The target is the Activator of Hsp90 ATPase homologue 1/2-like C-terminal domain-containing protein from Roseobacteraceae: MTDTIIQKSIYLRATKAEVWDYLTKPDKLAIWFHKPKVALADGQDYAMFGTESGDKLMWGKVNEARPHDYLEYTFTIAPMGDATSTVKWTLEDVAGGTRLSLEHSGLPQGADAFGLTLALDKGWDEHLGRMRSDVHAE

The starting binder is a 118-residue nanobody: EVQLLESGGGEVQPGGSLRLSCAASGFTVSDYMMHWYRQAPGKQREWVSTIFGRGETTYAESVKGRFTISRDNAKNTLYLQMSSLRAEDTAVYYCARTRDFFFADLVWGQGTLVTVKP

Backbone model:
């Protein structure tokens, strides 16, 4: 059995600095994902909250933040139980913009976890689509 | 209008059983991730169980083997069958709907109280 890893890449008509803001700043994260109380920062714990409910939806620790290049954090949401996963973002210059790549690993494995895999796969597509739409509307 | 309406809460003795129901209106339960959460007095709301759109289920470690989440698509209703109840299971139980794992389209029910007598 191959381990479950979700990988996505999208292309954005924006600089790496602008894309970094979408990944780290509360007001930008609120547009396409969920809002933390403070910007994501290297070595810090974080939590993100529902804009309507105010409930803590997801949390973890920023393992590494290299501005405009790489962001890695642990990622926990309640239906994963006690499991902690890892989300890695890589930003690369390309002609005309930035390629943003996501790797989400450390996910629960096996047939009992496949519903979670499908939900995460679909959810990342939808939320990355929101980010791309907002970036390209400006 | 999207609504979730829980029922089936009550008092039970330790070791007893209850079945909670959550009637959904305004959407189809099988199109969404459906969840049970609970909140004991003075504590944060904690996740209990999830059923995914394709029917896979997950459970918090504290309830595995004792609780079963299920749904009846014809009745558009979510269930939580609770057995081997313990005092620490005393809480208000909420059902919730989300579209994805990142809590898009989150809706909460009003809650139903379960009390397990010491």
């Amino acid at each position: 059995m191959t381990d479950t890893i979700i990988q996505k890449s999208i292309y954005l008509r924006a600089t790496k600095a602008e894309v970094w803001d979408y990944l780290t700043k509360p007001d930008k994260l609120a547009i396409w994902f969920h809002k933390p109380k403070v910007a994501l920062a290297d070595g810090q714990d974080y939590a993100m909250f529902g804009t309507e409910s105010g409930d803590k939806l997801m949390w973890g620790k920023v393992n590494e933040a290299r501005p405009h290049d790489y962001l890695e954090y642990t990622f926990t949401i309640a239906p994963m139980g006690d499991a902690t996963s890892t989300v890695k973002w890589t930003l690369e210059d390309v002609a005309g913009g930035t390629r943003l790549s996501l790797e989400h690993s450390g996910l629960p494995q096996g047939a009992d976890a496949f519903g979670l895999t499908l939900a995460l796969d679909k959810g990342w597509d939808e939320h990355l689509g929101r980010m791309r739409s907002d970036v390209h509307a400006e | 209008e999207v609504q979730l309406l829980e029922s089936g809460g009550g008092e039970v003795q330790p070791g007893g059983s209850l079945r909670l129901s959550c009637a959904a209106s305004g959407f189809t339960v099988s199109d969404y991730m459906m969840h049970w959460y609970r909140q004991a007095p003075g504590k944060q709301r904690e996740w209990v169980s999830t059923i995914f759109g394709r029917g896979e289920t997950t459970y918090a470690e504290s309830v595995k083997g004792r609780f079963t989440i299920s749904r009846d698509n014809a009745k558009n209703t979510l269930y939580l069958q609770m057995s081997s109840l313990r005092a620490e299971d005393t809480a208000v139980y909420y059902c919730a709907r989300t579209r994805d794992f990142f809590f898009a389209d989150l809706v909460w029910g009003q809650g139903t109280l379960v009390t397990v007598k010491p």

The site combines a helical stretch of the target, from Gly115 to Arg130, with nearby residues such as Phe33, Leu57, Phe75 and Pro79. It is largely hydrophobic, but includes the opposite charges of Glu126 and Arg130. The binder meets it mainly through its CDR3 loop, with help from CDR2 and the framework.

Residues are numbered sequentially along each chain, without an antibody numbering scheme. All structures and binding effects here are computed predictions, not experimental measurements. Each candidate is built on, and compared with, the best sequence so far, called the working design.

## Candidate 1: positions 52 and 101

For Phe52 to Glu with Phe101 to Trp, the predicted binding verdict is unfavorable. The binder's Phe52 rests on target Gly115 and Leu116, while its Phe101 lies among target Ile77, Pro79, Leu116, Ala119 and Leu120. Neither replacement can be placed reliably, so a poor fit of charge or bulk on this nonpolar surface is only an inference.

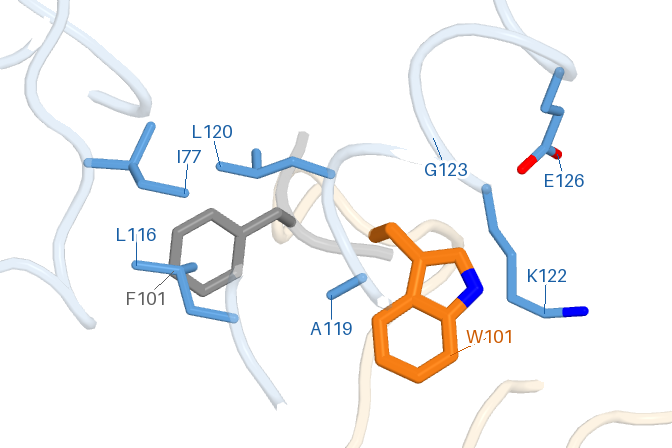
Phe101 to Trp, with the old side chain in gray, the new in orange and target residues, including Ile77, Leu116 and Leu120, in blue. Dashes in these pictures mark polar contacts in a single prediction; a bond that most other predictions lack is treated as absent in the text.

## Candidate 2: positions 52 and 102

Swapping Phe52 to Pro and Phe102 to Asp is expected to compromise binding severely. In CDR3, Phe102 nestles among target Phe33, Met58, Phe75, Leu120, Gly123, Trp124 and His127, and makes a backbone hydrogen bond to target His34. The new geometry is uncertain. Burying a carboxylate in that pocket is probably costly, though proline could also distort CDR2.

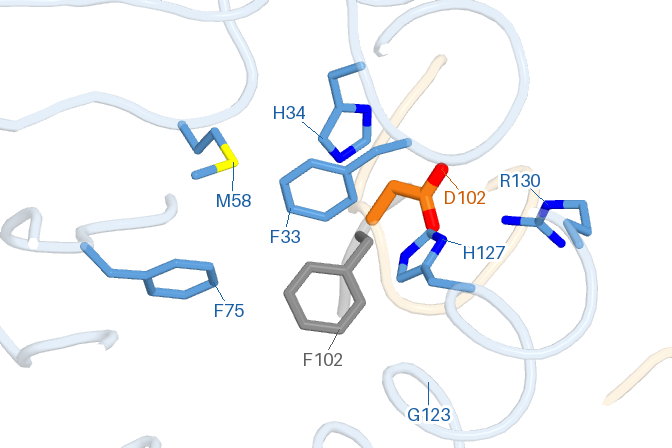
Phe102 to Asp, with target Phe33, His34, Met58, Phe75 and His127.

## Candidate 3: position 33

In the Met33 to Leu variant, the modelled interaction is weakened. This CDR1 methionine only grazes target Ala119, and the leucine has no dependable placement, so the contacts do not explain the loss.

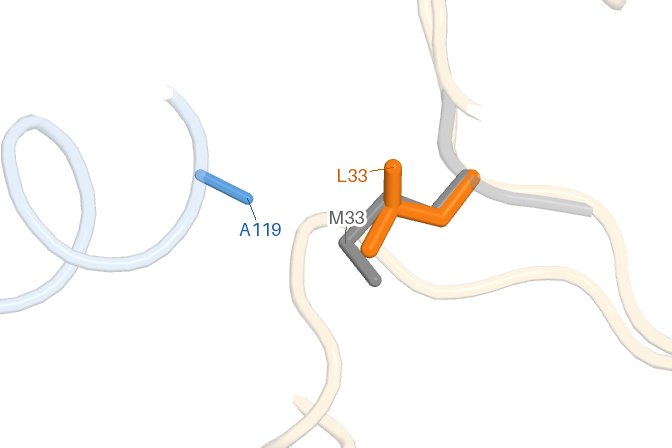
Met33 to Leu beside target Ala119, with the variant laid onto the earlier design's pose.

## Candidate 4: positions 52 and 103

With Phe52 to Asn and Phe103 to His, the predicted interaction is badly undermined. The binder's Phe103 covers target Leu57 and Ile77, much as its Phe52 covers target Leu116. More polar side chains may suit these greasy surfaces less well, but their positions are unresolved. The starting sequence remains the working design.

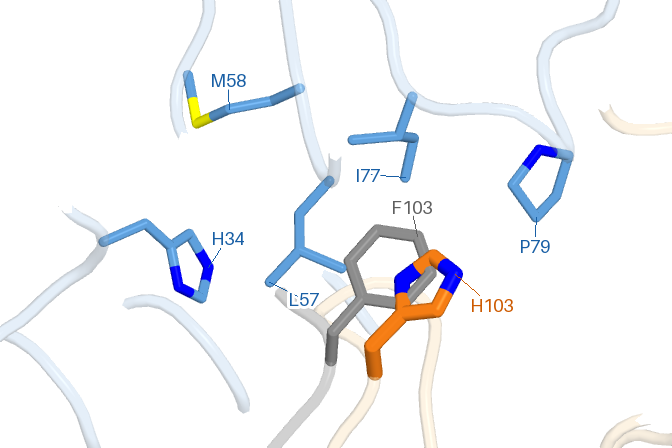
Phe103 to His, with target Leu57, Ile77 and Pro79.

## Candidate 5: position 101

For Phe101 to Leu, the computed verdict is strongly favorable. Leucine keeps the ring's contacts with target Pro79, Leu116 and Leu120, giving up Ile77 and Ala119. Elsewhere, binder Thr50 now touches target Pro79, binder Thr58 hydrogen-bonds to that proline's backbone, and binder Phe102 reaches target Ile77, although binder Phe52 leaves target Gly115.

A smaller hydrophobic side chain may let its neighbors settle closer to the target. Leu101 enters the working design.

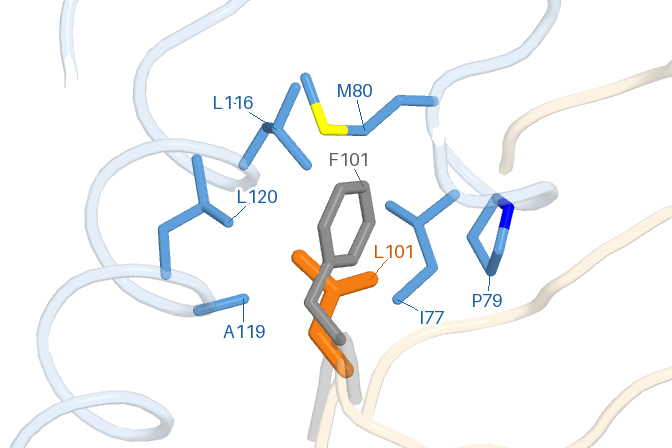
Phe101 to Leu, with target Pro79, Leu116 and Leu120.

## Candidate 6: position 100

Swapping Asp100 to Asn is expected to improve binding. The CDR3 aspartate touches target Gly123 and hydrogen-bonds to His127, but brings a negative charge near the target's Glu126. Asparagine is similar in shape, neutral and able to donate hydrogen bonds, and it bonds to both Glu126 and His127. Turning a repulsion into a hydrogen bond plausibly explains the gain, and Asn100 is kept.

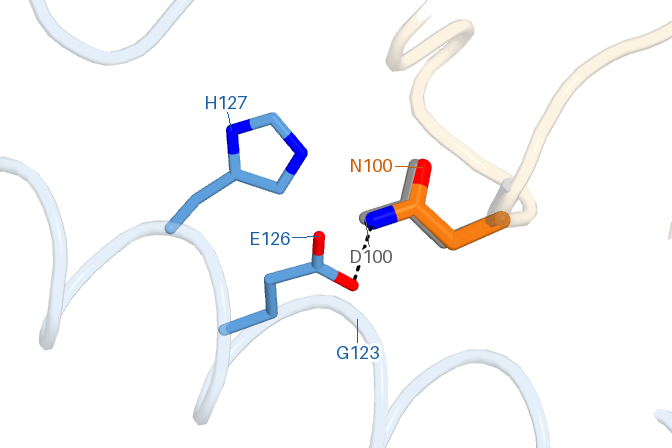
Asp100 to Asn, with target Gly123, Glu126 and His127.

## Candidate 7: position 104

In the Ala104 to Asp variant, the modelled interaction is greatly weakened. The CDR3 alanine only brushes target His127 and Arg130. Aspartate forms a salt bridge with Arg130 but also approaches the target's negative Glu126. Meanwhile, binder Asn100 loses its bond to His127, and binder Trp108 leaves target Asp55. These costs apparently outweigh the new salt bridge, and Ala104 stays.

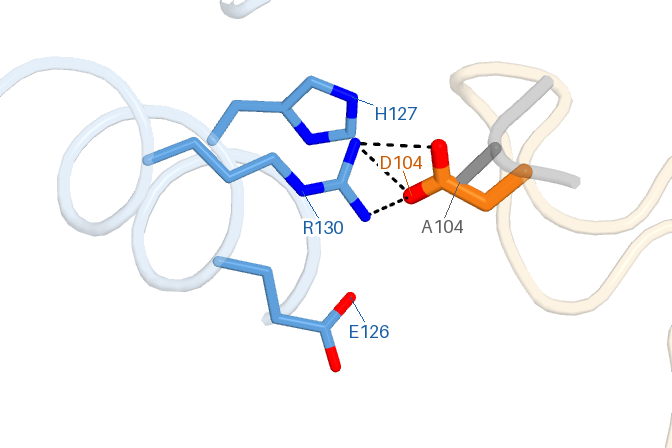
Ala104 to Asp, with target Glu126, His127 and Arg130.

## Candidate 8: positions 50 and 102

With Thr50 to Ser and Phe102 to Tyr, the predicted interaction is severely undermined. In CDR2, serine retains threonine's contact with target Pro79. Tyrosine, however, gives up phenylalanine's pocket and merely skims target Gly123 and His127. The binder shifts, and its Arg45 and Arg99 lose their respective salt bridges to target Asp55 and Glu126. The pocket may lack room for a hydroxyl, though the paired swaps leave that unproven. Neither is kept.

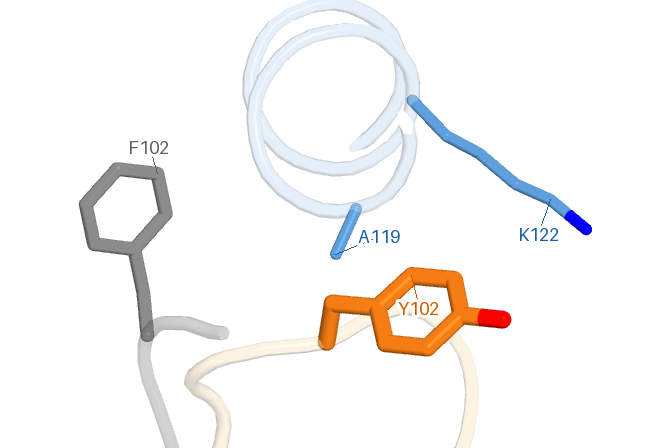
Phe102 to Tyr near target Ala119 and Lys122, with the old binder laid onto the new pose.

## Candidate 9: positions 52 and 98

For Phe52 to Leu with Thr98 to Ser, the predicted verdict is favorable. Leucine stays on target Leu116 but releases Ala119, while CDR3 position 98 makes no lasting contact in either form. Binder Thr58, Arg99 and Asn100 gain packing against target Pro79, Glu126 and Gly123, respectively, as binder Trp47 and Phe102 lose target Gly81 and Ile77. The loops may be settling more comfortably, but neither swap can be credited alone. Both join the working design.

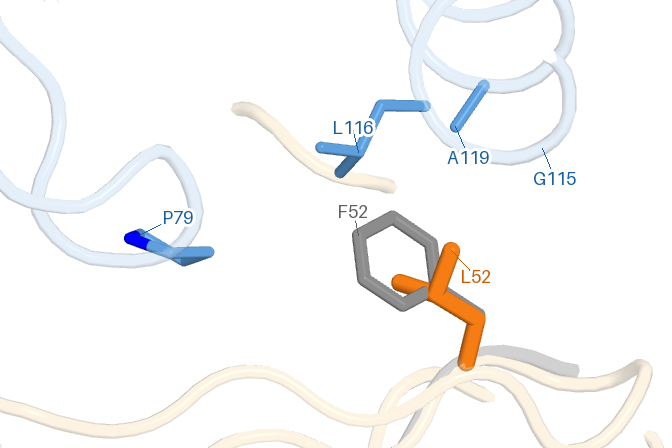
Phe52 to Leu, with target Gly115, Leu116 and Ala119.

## Candidate 10: positions 102 and 103

Swapping Phe102 to Leu and Phe103 to Trp is expected to compromise binding heavily. Leucine retains the pocket contacts at 102, though it may fill the space less fully. Tryptophan loses phenylalanine's hold on target Leu57, Ile77 and Pro79 and just grazes His34, perhaps because it is too bulky. Binder Asn100 also loses its bond to target His127. The working design is unchanged.

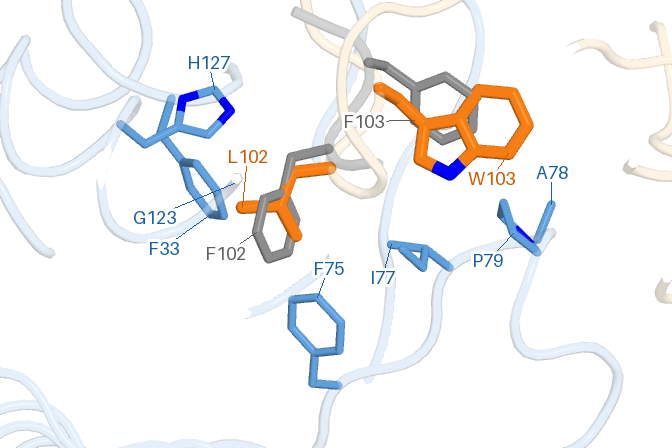
Phe102 to Leu and Phe103 to Trp, with target Phe33, Phe75, Ile77 and Pro79.

## Candidate 11: positions 100 and 103

In the variant combining Asn100 to Gln and Phe103 to Leu, the modelled interaction is much weaker. Neither new side chain has a trustworthy position. Glutamine may be too long to reproduce the hydrogen bonds to target Glu126 and His127, and leucine may cover target Leu57, Ile77 and Pro79 less well than a ring. Both swaps are dropped.

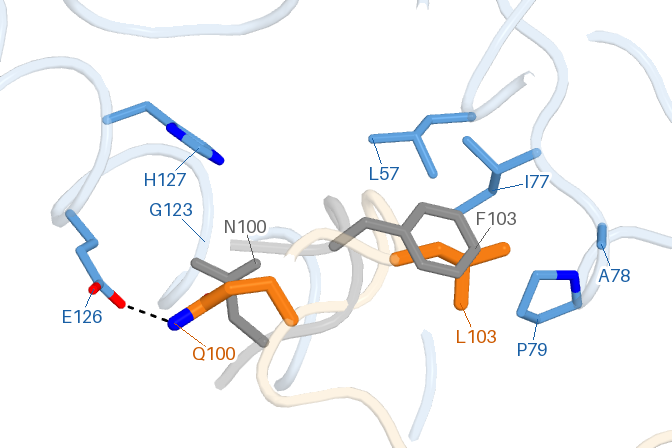
Asn100 to Gln and Phe103 to Leu, with target Leu57, Ile77, Glu126 and His127.

## Candidate 12: position 99

With Arg99 to Tyr, the predicted interaction is sharply undermined. The CDR3 arginine lies against target Glu126 and forms a salt bridge with it, despite the target's positive Arg130 nearby. Tyrosine's placement is uncertain, but it cannot supply that charge pairing, which may account for the loss. Arg99 stays.

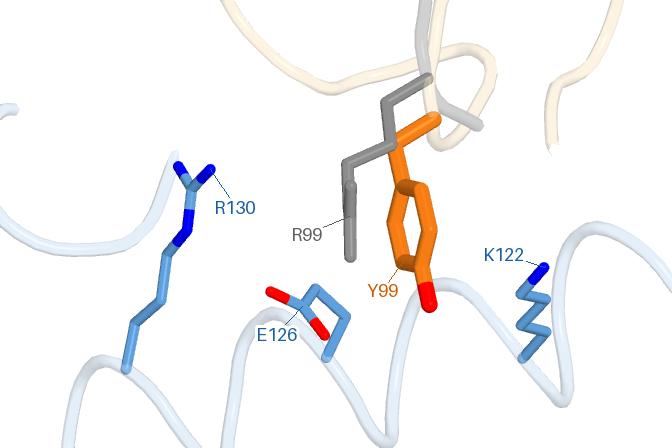
Arg99 to Tyr, with target Lys122, Glu126 and Arg130.

## Candidate 13: positions 58 and 101

For Thr58 to Tyr with Leu101 to Ile, the computed verdict is favorable. In CDR2, tyrosine gives up the hydrogen bond to target Pro79's backbone but still lies against that residue. Isoleucine keeps target Pro79, Leu116, Ala119 and Leu120, dropping Met80. Binder Phe102 gains target Met58, while binder Thr50, Leu52 and Arg99 lose some packing.

Aromatic rings often pair well with proline, but the contacts do not clearly explain the gain. Both swaps are carried forward.

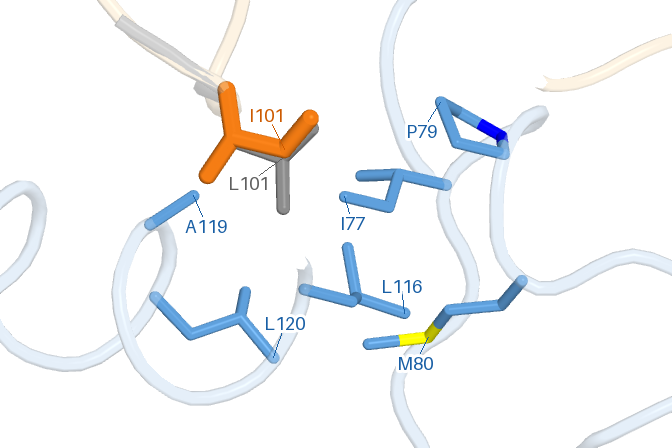
Leu101 to Ile, with target Pro79, Met80, Leu116 and Leu120.

## Candidate 14: positions 100 and 101

Swapping Asn100 to Leu and Ile101 to Met is expected to compromise binding greatly. Leucine touches target Glu126 and His127 but cannot make asparagine's hydrogen bonds. Methionine holds target Ala119 and Leu120 but loses Pro79 and Leu116. Gains elsewhere, including a salt bridge from binder Arg99 to target Glu126, apparently do not compensate, and the pair is set aside.

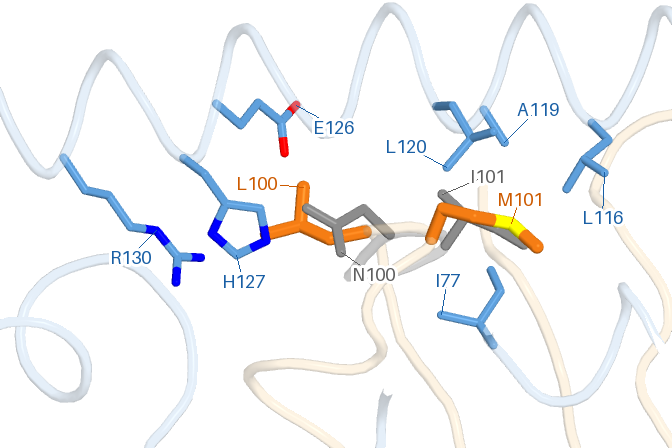
Asn100 to Leu and Ile101 to Met, with target Leu116, Leu120, Glu126 and His127.

## Candidate 15: positions 100 and 103

In the variant combining Asn100 to Ser and Phe103 to Thr, the modelled interaction is far weaker. Serine scarcely reaches target Glu126 and His127, losing the hydrogen bonds. Threonine trades packing on target Leu57 and Pro79 for glancing contact with His34 and Leu57. Both side chains seem too short for these roles, and neither is kept.

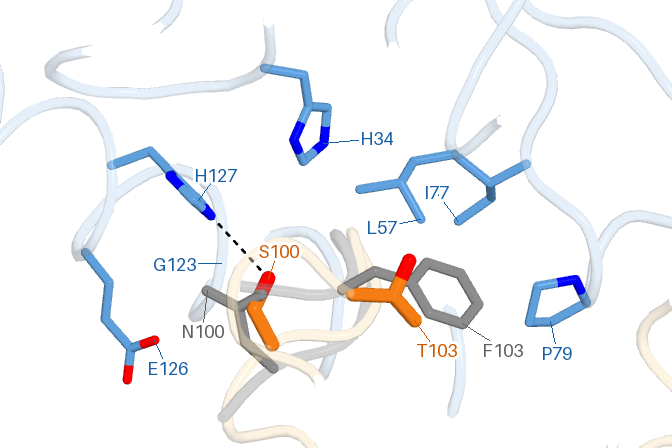
Asn100 to Ser and Phe103 to Thr, with target Leu57, Pro79, Glu126 and His127.

## The resulting design

Candidate 13 is the best overall, with predicted binding far better than the start. It carries Phe52 to Leu, Thr58 to Tyr, Thr98 to Ser, Asp100 to Asn and Phe101 to Ile.

Its sequence is: EVQLLESGGGEVQPGGSLRLSCAASGFTVSDYMMHWYRQAPGKQREWVSTILGRGETYYAESVKGRFTISRDNAKNTLYLQMSSLRAEDTAVYYCARSRNIFFADLVWGQGTLVTVKP

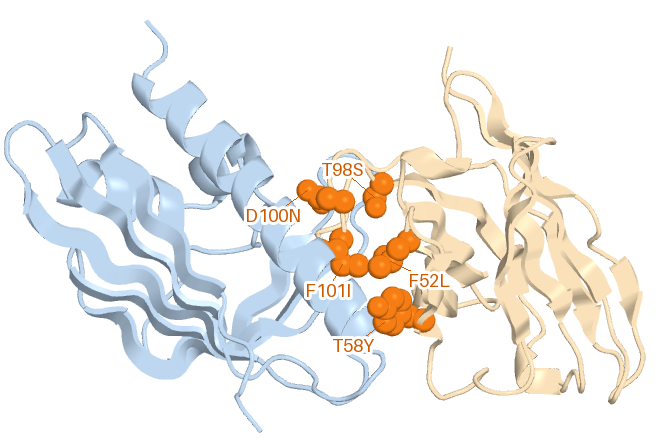
The whole final complex, with the target in pale blue, the binder in pale orange and side chains that differ from the start as orange spheres.

Against this target, the predictions favor an interface carried by binder positions 100 to 103. They prefer asparagine's neutral amide at 100, bonding to target Glu126 and His127, and a branched aliphatic side chain at 101, against target Pro79, Leu116 and Leu120. They favor phenylalanine at 102, in the pocket lined by target Phe33, Phe75 and Trp124, and at 103, over target Leu57 and Pro79, although alternatives at both come only from paired swaps.

Around this core, the favored binder sets its Trp47 and Tyr58 against target Pro79, and pairs its Arg45 and Asp105 with target Asp55 and Arg130, respectively. It also retains its own Met33 and Arg99. The predictions advise against negative charge near target Glu126, bulky rings at binder position 101, and polar side chains in place of the hydrophobic ones at 102 and 103.